# A nanobody against a helical face of a prophage protein

How do you grip a surface where acidic side chains lie right beside greasy ones? Covering a nonpolar patch is usually favorable, but covering a carboxylate takes away its water, and that cost has to be repaid. This was the problem posed by our target, a prophage protein from Enterobacteriaceae.

The target sequence, possibly one domain of the protein: MHNKTTPNAAAAALTTLMHALIDIECTAELAQGEEQKDRTQFALECIRYIATRSLNDAKNILVADCENGGGYA

The starting nanobody: EVQLVESGGGLVQPGGSLRLSCAASGFTFSISVFSWVRQAPGKGLEWIGVIFVTGNAYYNPSLKSLVTISRDNSKNTLYLQMNSLRAEDTATYYCARVRRGRGPRENGPFDIWGQGTTVTVSS

Every structure and outcome here was predicted by a model, and none was checked by experiment. Residues are numbered sequentially along each chain, with no antibody scheme. Each step made one edit to the parent, meaning the best design up to that point.

## CDR2 and CDR3 at the target's D23 and E25

Step one was V53->L, in CDR2. The valine rested against the target's H19 and I22, and its backbone hydrogen bonded to D23. The edit was predicted to weaken binding greatly. The model could not place the variant reliably, so I can only suggest that leucine was too long for the space.

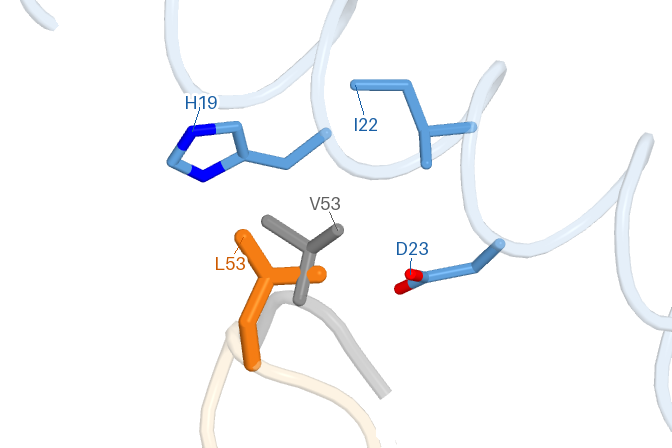
V53->L beside target H19, I22 and D23, with the old side chain in gray, the new one in orange and the target's residues in blue. Throughout, dashed lines are the polar contacts of just the one model drawn; the discussion ignores those that don't recur across predictions.

Step two, R100->E, changed a CDR3 arginine that lay along the target's I22, E25 and C26 and formed a salt bridge with E25. The modelled interface was less stable. No dependable structure emerged, but the edit probably turned an attraction to E25 into a repulsion.

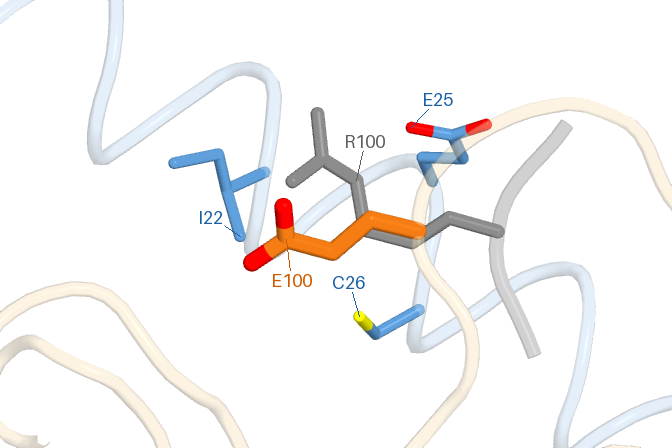
R100->E with target I22, E25 and C26.

Back in CDR2, F52->Q replaced a ring that leaned on the target's D23. This was likely a far poorer binder than the parent. Its placement was uncertain, though a flexible amide may have been a poor substitute for a broad, flat packing surface.

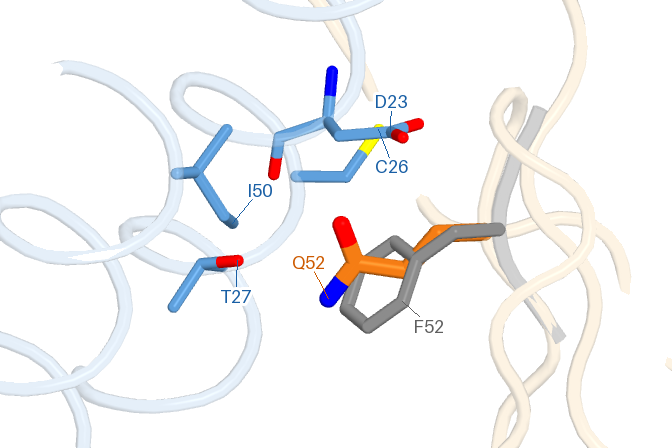
F52->Q laid onto the parent's pose, with target D23, C26, T27 and I50.

V53->H returned to the valine beside the target's H19, I22 and D23. Predicted binding fell sharply, and there was no trustworthy geometry to inspect. Histidine and leucine differ in polarity, but both are larger than valine and lack its beta branch, which pointed to shape as the problem.

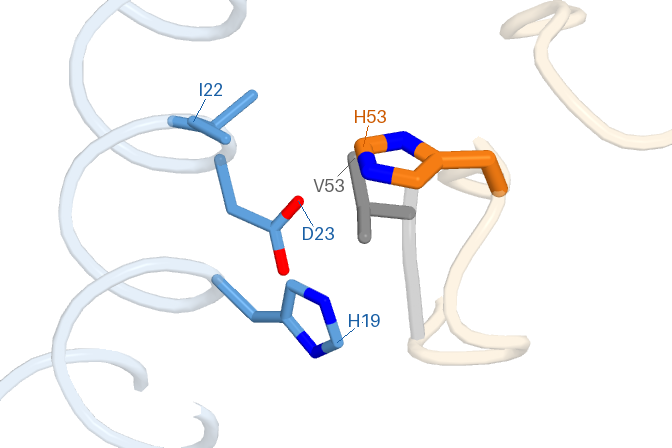
V53->H with target H19, I22 and D23.

F52->H put a different ring in place of the phenylalanine on the target's D23. The interface was predicted to be much less stable, and the model settled on no clear arrangement. Taken with glutamine, this suggested that the position needed a nonpolar face, and that aromaticity alone was not enough.

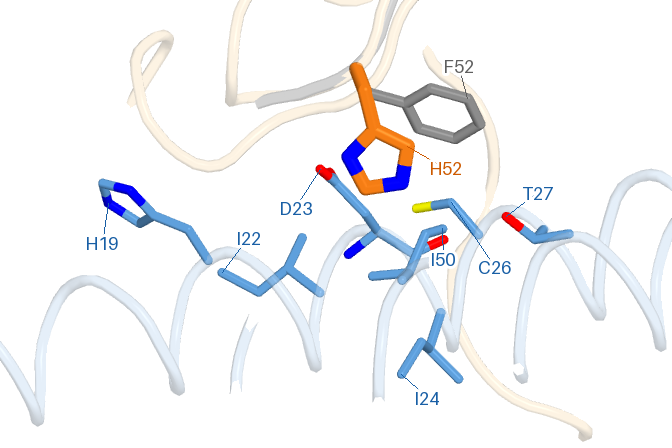
F52->H laid onto the parent's pose, among target H19, I22, D23, I24, C26, T27 and I50.

The parent was still the starting design for T54->L, which changed a CDR2 threonine that only grazed the target's D23. The result was likely a better binder, and it became the parent. Leucine reached the target's H19 and A20, and its backbone hydrogen bonded to D23. The added nonpolar contact may have helped seat the loop.

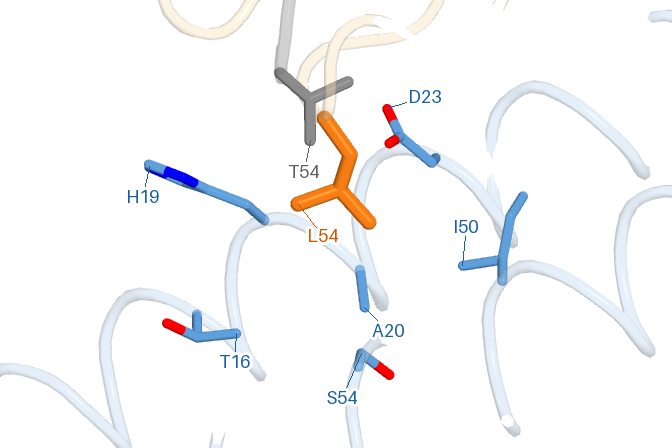
T54->L with target T16, H19, A20, D23, I50 and S54.

## Packing at the target's L30 and I22

F110->Y added a hydroxyl to a CDR3 ring that sat against the target's L30. The edit greatly strengthened predicted binding and was carried forward. Tyrosine still touched L30, and the differences lay elsewhere. The binder's framework W47 met the target's loop residues E35 and Q36, binder L54 reached target I50, and binder R105 stopped packing against target Q32. The nanobody may have shifted a little, but the tyrosine's own contacts did not explain the gain.

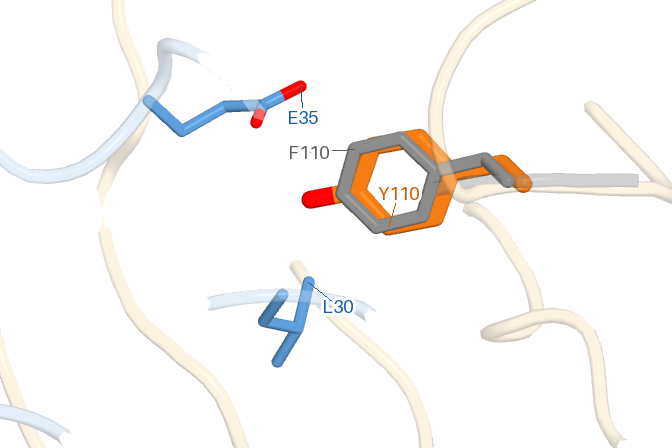
F110->Y with target L30 and E35.

In CDR1, I31->L swapped the isoleucine touching the target's I22 for its isomer. The computed interface was less stable than the parent's. Leucine kept the I22 contact, but binder W47 left target E35 and Q36, and binder L54 traded target I50 for H19. Moving a branch point perhaps tilted the whole binder.

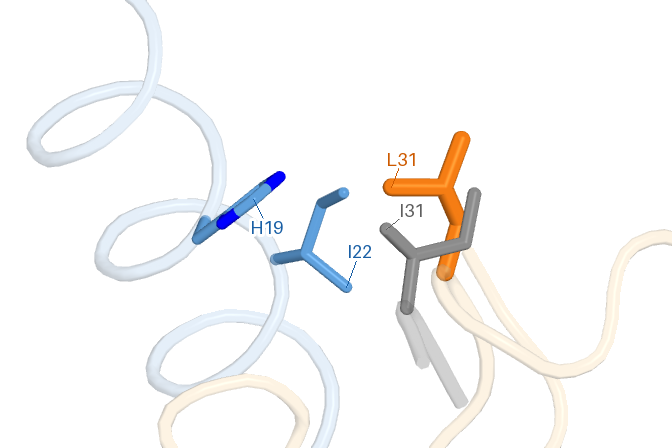
I31->L with target H19 and I22.

## CDR2 between the target's D23 and I50

V53->L came up again, now in a parent carrying L54 and Y110, where the valine touched the target's H19 and D23 and made its backbone bond to D23. The variant was likely a much poorer binder. Leucine kept those contacts and added I22, but the neighboring L54 lost both its bond to target D23 and its contact with I50. Binder Y58 also lost a hydrogen bond to target E45. The extra bulk seemed to be accommodated at the expense of the rest of the loop.

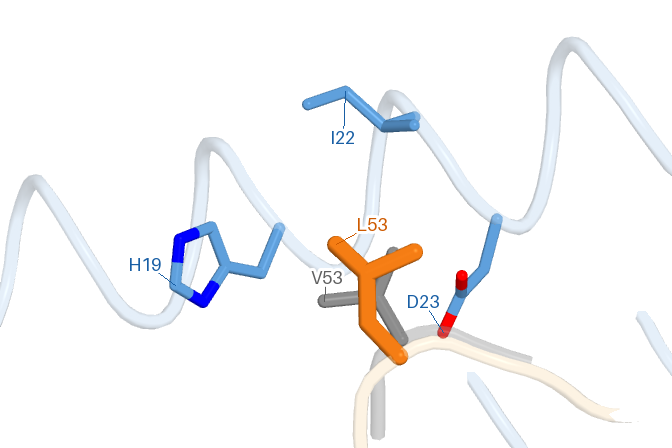
V53->L in the updated parent, with target H19, I22 and D23.

L54->N replaced the leucine that lay against the target's I50 and bonded through its backbone to D23. The edit weakened binding in the prediction. Asparagine kept the backbone bond but lost I50, while binder W47 parted from target E35 and Q36, and binder V50 from target F42. Since leucine outranked both threonine and asparagine, its nonpolar side chain was probably what counted.

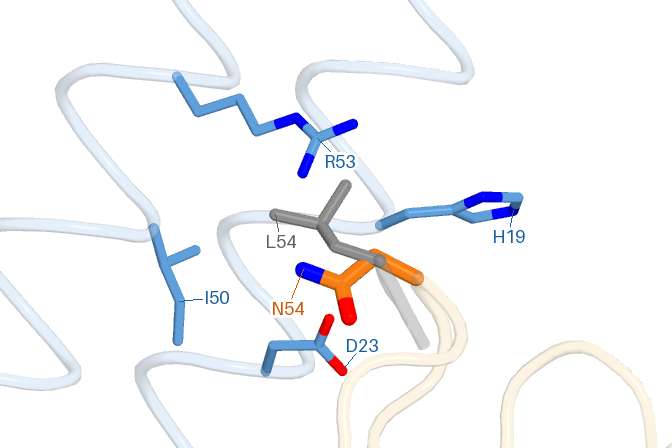
L54->N with target H19, D23, I50 and R53.

## CDR3 at the target's E29

V98->E changed a valine nestled among the target's C26, E29 and L30. The interface was expected to be far less stable, and the complex could not be modelled with confidence. A carboxylate there would presumably have been partly buried, with another acid for a neighbor.

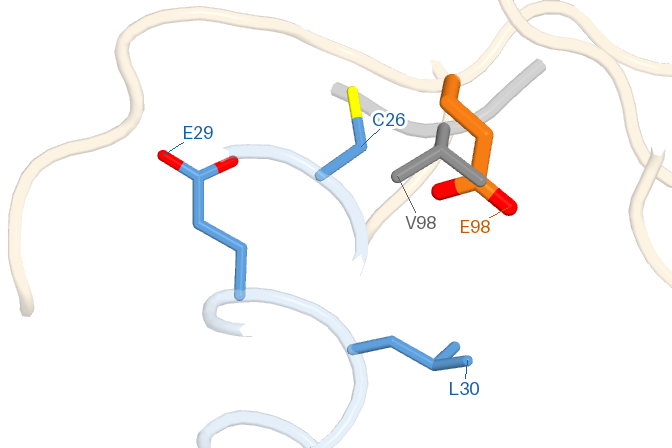
V98->E with target C26, E29 and L30.

Next door, R99->E reversed the charge of an arginine that lay against the target's E29 and formed a salt bridge with it. This too was likely a far poorer binder than the parent. There were no reliable new contacts to read, but as at binder position 100, repulsion between acids was the natural inference.

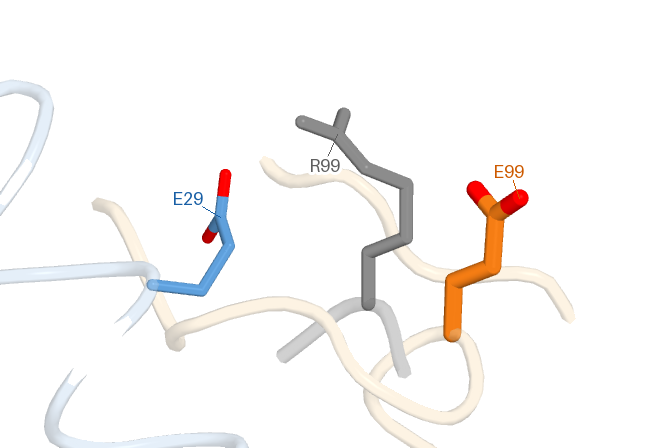
R99->E with target E29.

## CDR2 at the target's C46 and Y49

N56->W replaced an asparagine that touched the target's Y49. The edit strengthened predicted binding, and this variant became the parent. Tryptophan covered both C46 and Y49 on the target, so its wide ring probably buried more nonpolar surface.

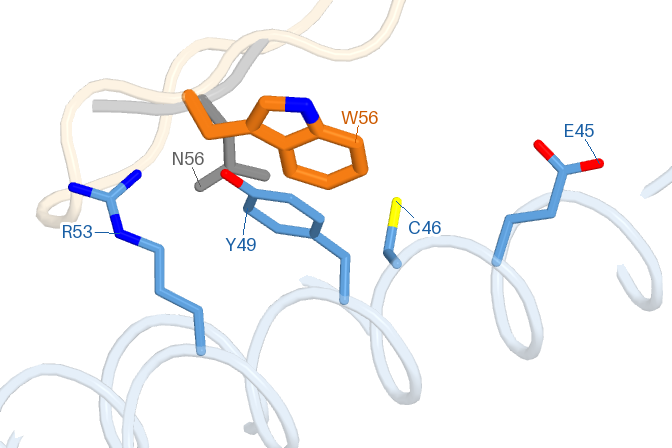
N56->W with target E45, C46, Y49 and R53.

W56->Y then put a smaller aromatic residue in place of the indole on the target's C46 and Y49. The modelled interface was about as stable as before, and the parent kept its tryptophan. Tyrosine held both contacts, and binder F52 picked up target T27. Either ring seemed able to span the patch.

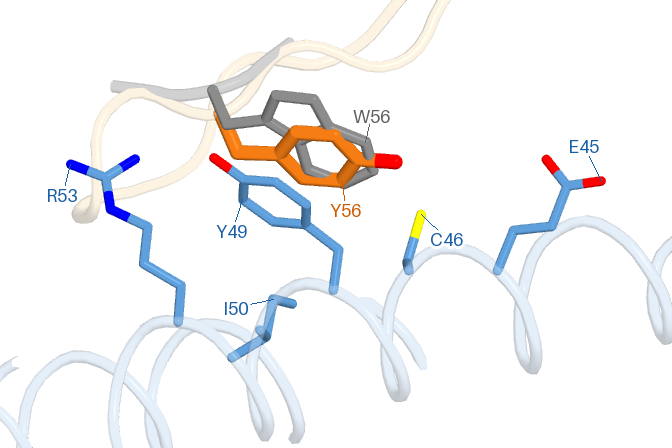
W56->Y with target E45, C46, Y49, I50 and R53.

W56->V exchanged that same indole for a short, branched side chain. This was likely a poorer binder than the parent. Valine touched target Y49 but not C46, binder W47 lost target Q36, and binder Y58 lost its hydrogen bond to target E45. Apparently a nonpolar side chain also needed reach here.

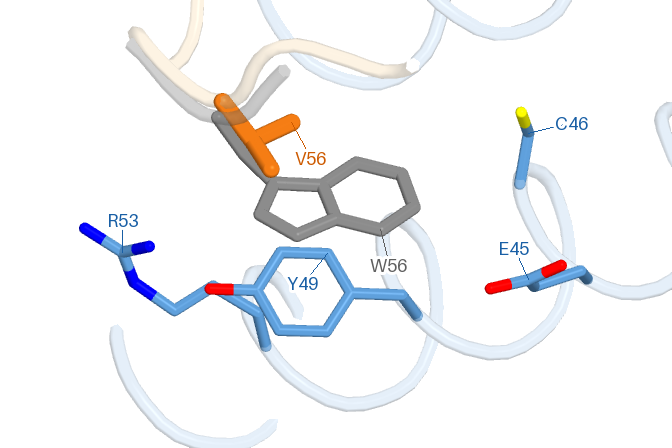
W56->V with target E45, C46, Y49 and R53.

## The CDR3 backbone at the target's E25

G101->Y added a side chain where glycine's backbone had hydrogen bonded to the target's E25. The edit left predicted binding about unchanged and was not carried forward. That bond disappeared, and the tyrosine merely brushed target E29. Binder R99 lost its salt bridge to E29, while binder I31 gained a contact with target H19. These contacts did not clearly explain the even result.

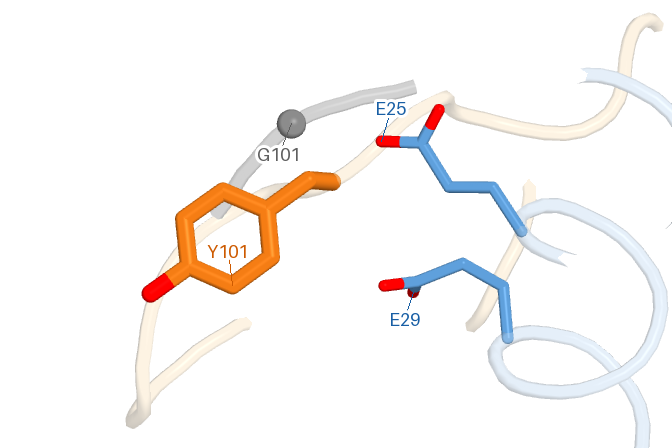
G101->Y with target E25 and E29.

## The interface as a whole

The best design of the series carried T54->L/N56->W/F110->Y. It was predicted to bind far better than the start, with a confidently modelled interface.

Its sequence: EVQLVESGGGLVQPGGSLRLSCAASGFTFSISVFSWVRQAPGKGLEWIGVIFVLGWAYYNPSLKSLVTISRDNSKNTLYLQMNSLRAEDTATYYCARVRRGRGPRENGPYDIWGQGTTVTVSS

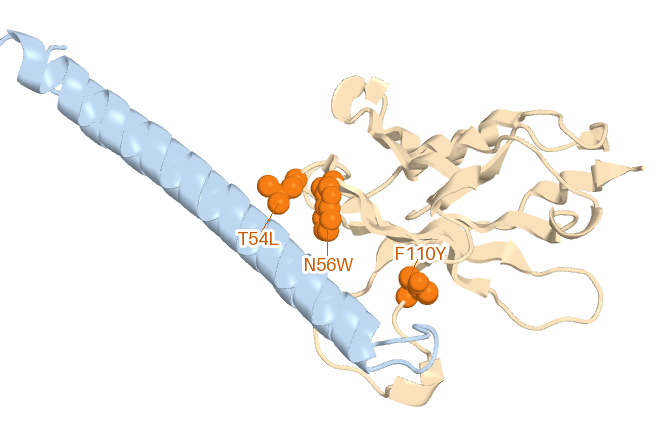
The whole final complex, with the target in pale blue, the binder in pale orange and the side chains of T54->L/N56->W/F110->Y as orange spheres.

So what did this target want from a binder? In CDR2, the predictions favored phenylalanine at 52, a compact valine at 53 and leucine at 54, with the backbone of the last two bonding to the target's D23. They favored tryptophan or tyrosine at 56, spanning the target's C46 and Y49. The binder's W47 and Y58 also contacted the target, though neither was varied.

In CDR3, they favored valine at 98 and tyrosine at 110 against the target's L30, with arginines at 99 and 100 facing its E29 and E25. They argued against acids at binder positions 98 to 100, polar replacements at 52 and 54, extra bulk at 53, a short side chain at 56, and leucine in place of isoleucine at 31. Overall, they favored meeting the target's acids with arginines and backbone hydrogen bonds, and covering the nonpolar patches between them with side chains of closely matched size.